Engineer: A lone tryptophan sits among the phenylalanines and lysines of this site on bacterial cold shock protein 2.

The target is MEHGVVKWFNPVKGFGFIAGSDGKEYFVHHSNILMKGFRLLEAGQKVSYQIETVEKGNKAINVTVVKLGGNGNE

The starting minibinder is SELEELIEEILDELFEMMKKVVDDDEDFEALEYYIATVLYPDASRSERRRARRRIRKIARKYSKEFVEIVEKFLKLAEQ

A model of the two together, with the target as the first chain:
């Protein structure tokens, strides 16, 4: 599991780039964003993701926005 | 803004054509990647130049009409 920050996202076409903590940029397509409703990102959002290496470059899959604290089960 | 509307309009035309003629999933994904690179504000000059070249190479595989729409997009994005 990798972590990064959304650097840019075009909400009309549903794609963008994530700046990974490893210093690399990863392409993200809206179909690979895990959330209910509209699968959109905004610049500055912290995300977790997995890397999928493809011929043209690196792609982020299973992208999840990291903005909530943990679940406090008691 | 007027510029954002123009870009959105040509992007709609471009993607409609892609859906019509591009039947290879790898080509479709590559086009999305390179189009995103052309639009990405922080892409380097060399990354944009390569992306434009790759888009043209892929479009030539399909149709003259597709190539014409690609050139319209690239001309607008070159601003």
């Amino acid at each position: 599991m990798e972590h990064g920050v959304v650097k840019w996202f075009n909400p009309v076409k549903g794609f963008g780039f994530i700046a990974g903590s490893d210093g690399k940029e990863y392409f993200v397509h809206h179909s690979n964003i895990l959330m209910k409703g509209f699968r959109l990102l905004e610049a500055g959002q912290k995300v977790s993701y997995q890397i999928e290496t493809v011929e043209k470059g690196n792609k982020a899959i299973n992208v999840t926005v990291v903005k909530l604290g943990g679940n406090g089960n008691e | 803004s007027e510029l954002e509307e123009l870009i959105e309009e040509i992007l709609d035309e471009l993607f409609e054509m892609m859906k019509k003629v591009v039947d290879d999933d790898e080509d479709f994904e590559a086009l999305e990647y390179y189009i995103a690179t052309v639009l990405y504000p922080d892409a380097s000059r060399s990354e944009r130049r390569r992306a434009r070249r790759r888009i043209r190479k892929i479009a030539r595989k399909y149709s003259k009409e597709f190539v014409e729409i690609v050139e319209k997009f690239l001309k607008l994005a070159e601003q």

Analyst: Every structure and binding outcome here is computed, not measured. Initially, binder helix 2 and the following loop cover target Trp8, Phe15, Phe17 and Phe27, while helix 1 meets target Lys13.

Engineer: Binder Leu11 rests against target Lys13, Ala30 in helix 2 grazes target Lys56, and Glu47 in helix 3 has no lasting contact. Is the L11G/A30D/E47R variant worse at binding than the start?

Analyst: No, it is predicted to be far better and becomes the best design so far, the base for further swaps. Binder Asp30 and Arg47 form salt bridges with target Lys56 and Glu25, respectively. Matching these charges probably outweighs the packing lost at Gly11.

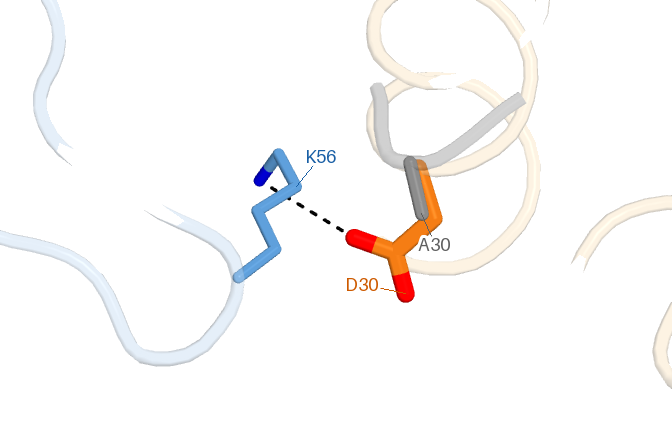
A30D beside target Lys56, with the old side chain gray, the new orange and target residues blue. Here and below, any dashes link polar atoms that lie close in one sampled model; the discussion ignores those that don't recur across predictions.

Engineer: Binder Gly11 skims target Lys13, Tyr33 lies against target Phe27 and Lys56, and Thr37 brushes target Phe17. Does G11W/Y33L/T37F reduce binding?

Analyst: Yes, predicted binding drops sharply, leaving no reliable placement. Leucine may cover less than the tyrosine ring, or the added aromatics may crowd their neighbours.

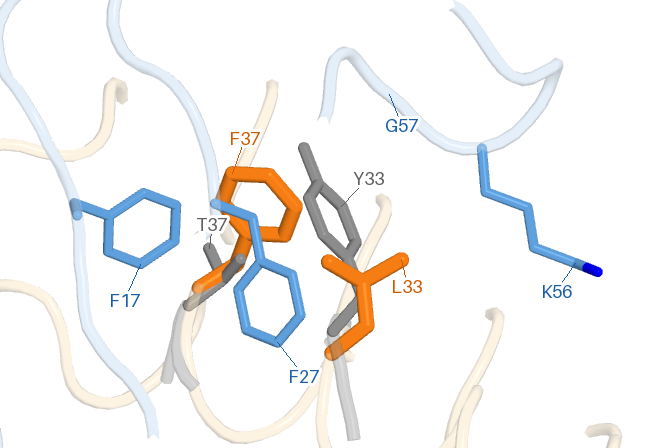
Y33L/T37F with target Phe17, Phe27 and Lys56.

Engineer: The binder's loop residue Tyr40 contacts target Lys7, Trp8 and Phe17 and hydrogen-bonds to Glu25. Binder Ile35 grazes target Phe15, while Glu78 in helix 4 lacks a partner. Is I35M/Y40S/E78A beneficial?

Analyst: No, it is modelled as highly detrimental, and the docking is uncertain. Serine keeps a hydroxyl but probably lacks the reach and surface to replace tyrosine.

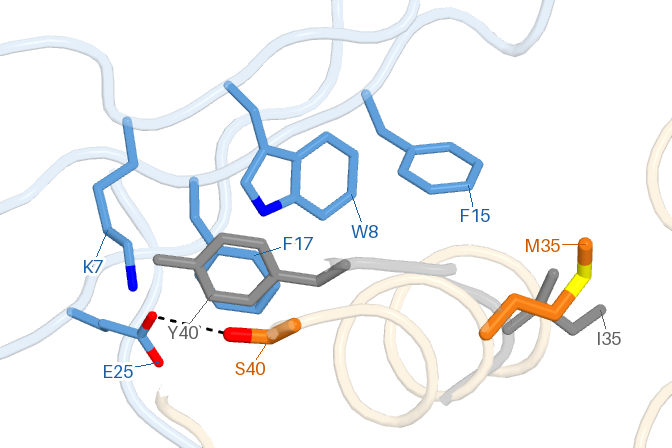
Y40S/I35M with target Lys7, Trp8, Phe15, Phe17 and Glu25.

Engineer: Binder Leu14 is off the interface, Tyr33 meets target Phe27 and Lys56, and Pro41 leans on target Trp8. Would L14F/Y33F/P41A be worth keeping?

Analyst: No, computed binding declines steeply, without a dependable pose. Losing the tyrosine hydroxyl, loosening the loop or crowding helix 1 could each contribute.

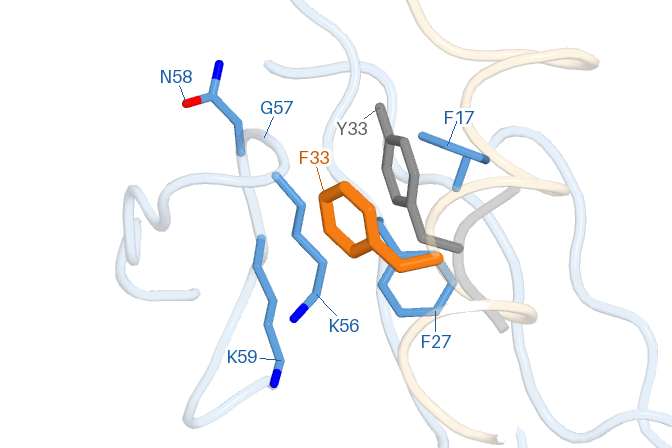
Y33F with target Phe17, Phe27 and Lys56.

Engineer: Binder Glu8 bonds to target Asn10 and Lys13, Glu32 hydrogen-bonds to target His29, and Leu39 nestles against target Trp8, Lys13 and Phe15. Is E8K/E32D/L39F a gain-of-binding variant?

Analyst: No, it loses much of its predicted binding, and its contacts are unresolved. The new lysine may repel target Lys13, and phenylalanine may overfill the leucine's space.

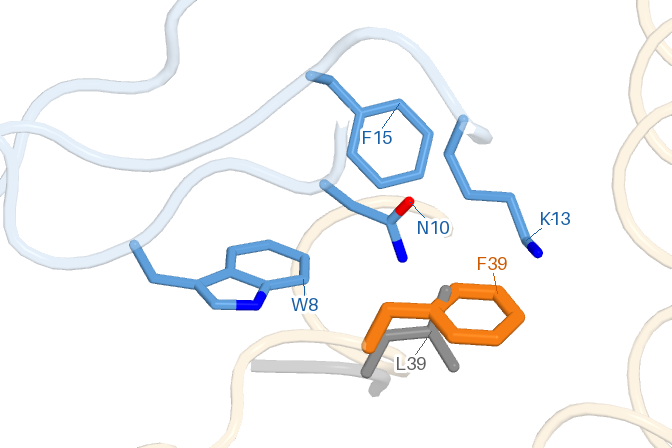
L39F with target Trp8, Asn10, Lys13 and Phe15.

Engineer: E8A/F15I/E32D changes the same glutamates plus binder Phe15, which lies against target Lys13 and Phe15. Does it compromise recognition?

Analyst: Yes, severely, in the prediction. Binder Asp32 still bonds to target His29, but Ala8 loses the glutamate's polar bonds and Ile15 no longer reaches target Phe15. A weaker hold by helix 1 is a plausible cause.

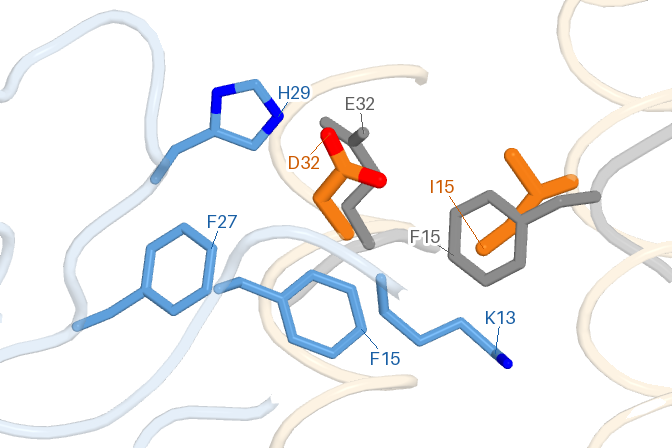
E32D/F15I with target Lys13, Phe15, Phe27 and His29.

Engineer: Binder Asp30 pairs with target Lys56, binder Tyr34 skims that lysine, and Tyr40 spans the patch around target Trp8. Is D30Q/Y34E/Y40M worse than the best design so far?

Analyst: Yes, it is computed to be far worse, with no clear binding mode. Glutamine lacks the charge for a salt bridge, and methionine probably substitutes poorly for a ring and hydroxyl.

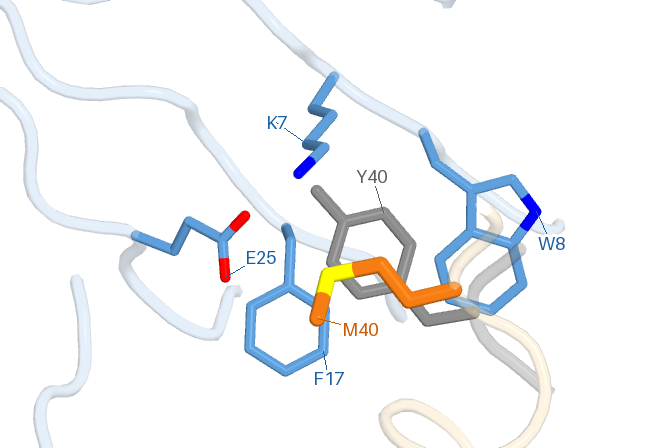
Y40M with target Lys7, Trp8, Phe17 and Glu25.

Engineer: Binder Glu8 holds target Asn10 and Lys13, Tyr33 covers target Phe27, and Arg47 pairs with target Glu25. Does E8Y/Y33R/R47L reduce binding?

Analyst: Yes, expected binding falls greatly, and the placement is doubtful. Two salt bridges are given up, and arginine at 33 may be unwelcome beside target Lys56.

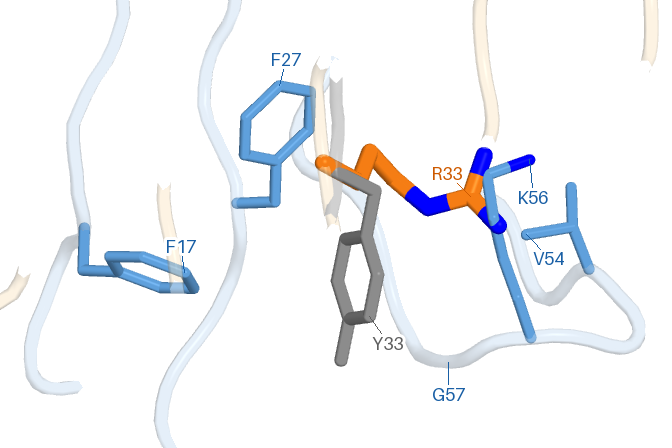
Y33R laid onto the earlier design's pose, with target Phe17, Phe27 and Lys56.

Engineer: Binder Asp12 pairs with target Lys13, Glu32 bonds to target His29, and Tyr33 sits on target Phe27. Can D12N/E32Q/Y33H be regarded as beneficial?

Analyst: No, it is predicted to be very detrimental, with no settled complex. Shapes change modestly, but neutralizing two acids and installing a smaller, more polar ring may weaken both attraction and packing.

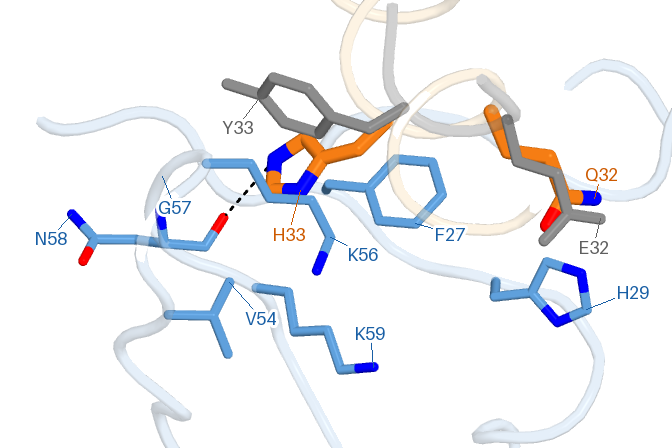
Y33H/E32Q with target Phe27, His29 and Lys56.

Engineer: Along binder helix 2, Asp30, Glu32 and Leu39 meet target Lys56, His29 and Trp8, respectively. Would D30E/E32R/L39F be worth adopting?

Analyst: No, modelled binding declines heavily, and no trustworthy pose emerges. Arginine may suit target His29 poorly. Both variants carrying L39F fare badly, but both also change position 32, so the blame cannot be separated.

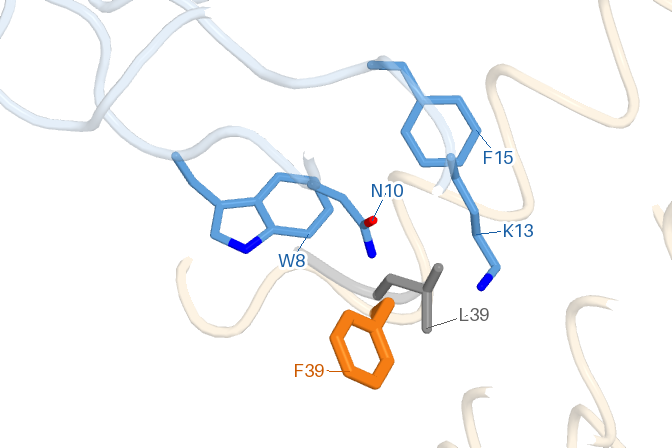
L39F laid onto the earlier design's pose, with target Trp8, Lys13 and Phe15.

Engineer: Binder Ala36 tucks against target Phe15, Phe17 and Phe27, a turn from where binder Glu32 and Tyr33 meet target His29 and Phe27. Should E32V/Y33E/A36S count as a gain-of-binding variant?

Analyst: No, it shows a large predicted loss and cannot be placed reliably. Putting polar groups against phenylalanines probably costs them their water without supplying new hydrogen bonds.

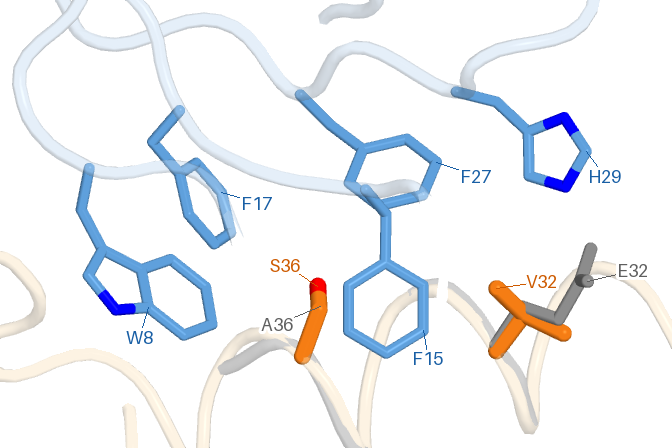
A36S/E32V laid onto the earlier design's pose, with target Phe15, Phe17, Phe27 and His29.

Engineer: Binder Phe15 and Tyr40 cover target Phe15 and Trp8, while Arg47 pairs with target Glu25. Does F15D/Y40D/R47G compromise recognition?

Analyst: Yes, computed recognition suffers badly, leaving the contacts unknown. Aspartates are unlikely to replace aromatic packing, and the one at 40 may repel target Glu25.

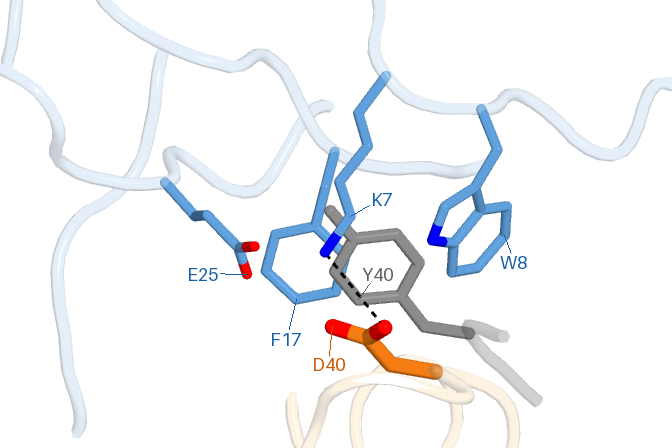
Y40D with target Lys7, Trp8, Phe17 and Glu25.

Engineer: Binder Asp12, Asp30 and Asp42 form salt bridges with target Lys13, Lys56 and Lys7, respectively. Is D12Y/D30Y/D42Q worse than the best design so far?

Analyst: Yes, far worse by prediction, with no convincing docking. Neutral replacements cannot keep those bridges, which suggests that the charge pairs matter collectively.

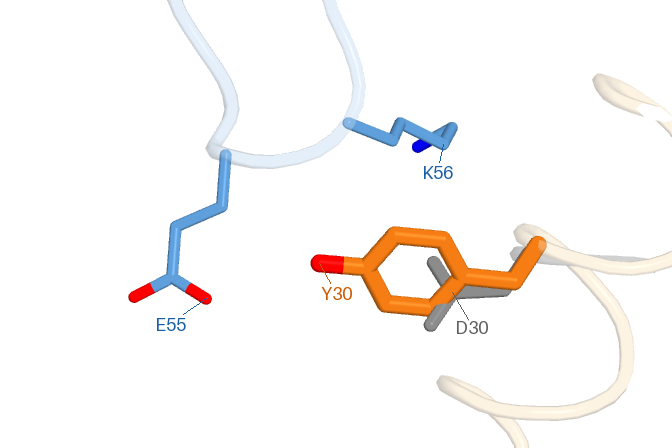
D30Y with target Glu55 and Lys56.

Engineer: Binder Asp30 and Glu32 bond to target Lys56 and His29, and Ala36 faces the target's phenylalanine cluster. Does D30E/E32V/A36F reduce binding?

Analyst: Yes, predicted binding plunges, with no credible pose. Phenylalanine probably cannot fit where alanine does, and valine's side chain cannot hydrogen-bond.

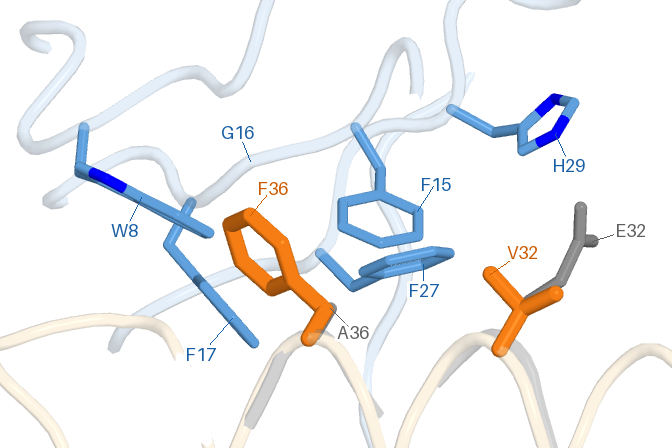
A36F/E32V laid onto the earlier design's pose, with target Phe15, Phe17, Phe27 and His29.

Engineer: Binder Asp12 and Arg47 pair with target Lys13 and Glu25, and binder Glu29 lightly contacts target Lys56 and Lys59. Is D12R/E29K/R47E beneficial?

Analyst: No, it is modelled as strongly detrimental, with an unclear pose. Each reversal would put like charges near each other, so repulsion is a likely cause.

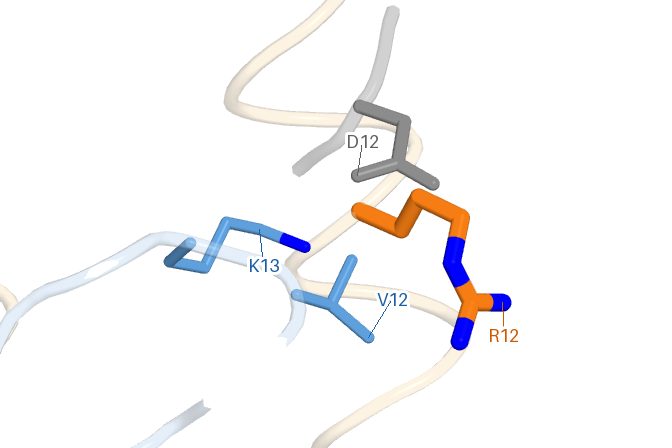
D12R with target Val12 and Lys13.

Engineer: Binder Thr37 brushes target Phe17, while Phe73 and Leu74 in helix 4 are off the interface. Would T37V/F73L/L74A be worth keeping?

Analyst: Yes, predicted binding improves greatly, making this the best design so far. Val37 still only skims target Phe17, though binder Tyr34 now settles against target Lys56. The contacts do not explain so large a gain.

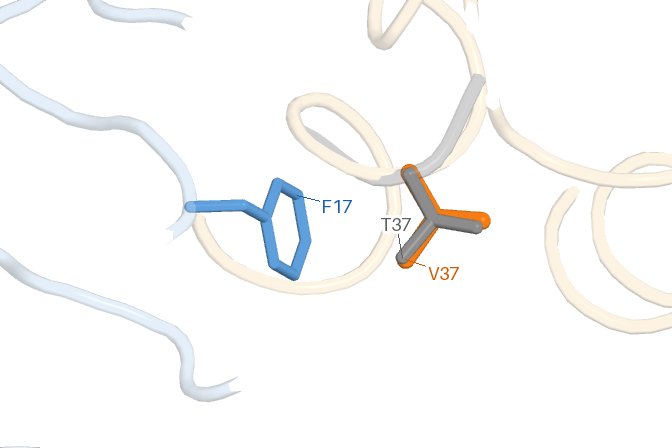
T37V with target Phe17.

Engineer: Binder Glu29 grazes target Lys56, Glu32 meets target Phe15 and His29, and Ala36 faces the phenylalanines. Is E29Y/E32M/A36T a gain-of-binding variant?

Analyst: No, the computed loss is large and the placement uncertain. Methionine gives up the bond to target His29, and threonine may be too bulky or polar at 36.

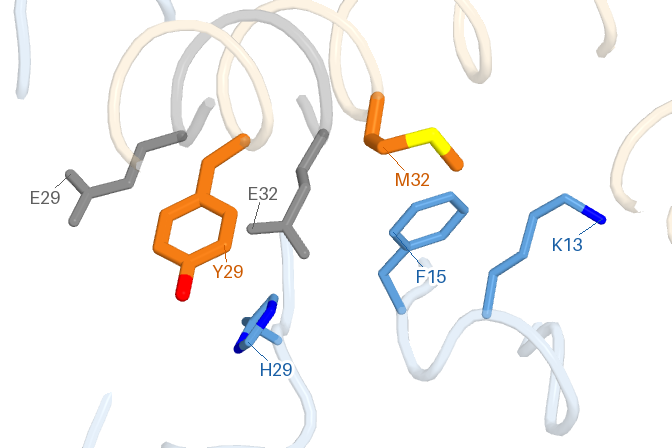
E29Y/E32M laid onto the earlier design's pose, with target Lys13, Phe15 and His29.

Engineer: Which design is best overall?

Analyst: The one carrying L11G/A30D/E47R and T37V/F73L/L74A, with a confidently modelled interface and far better predicted binding than the start: SELEELIEEIGDELFEMMKKVVDDDEDFEDLEYYIAVVLYPDASRSRRRRARRRIRKIARKYSKEFVEIVEKLAKLAEQ

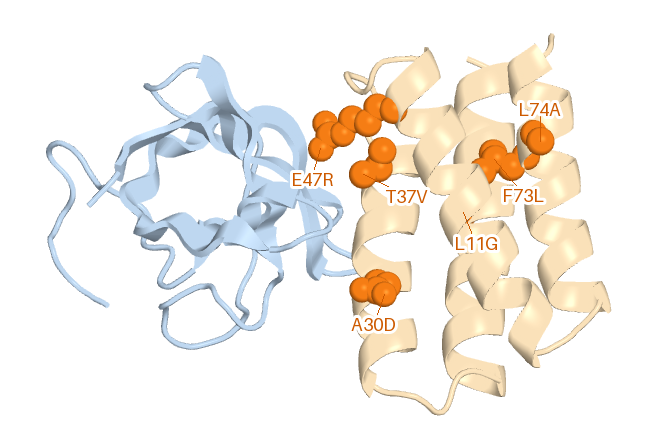
The final complex, target pale blue and binder pale orange, with side chains that differ from the start as orange spheres.

Engineer: What does this target want from a binder?

Analyst: The predictions favor covering its aromatic face with rings at binder positions 15, 33 and 40, a small Ala36, and Leu39 and Pro41 against target Trp8. Around that, they favor binder Asp12, Asp30 and Asp42 opposite the target's lysines, Glu32 at target His29, and Arg47 at target Glu25. Because the swaps come in groups, individual roles remain inferences. The things to avoid appear to be removing those rings, adding bulk at 36 or 39, putting polar groups against the phenylalanines, and neutralizing or reversing the paired charges.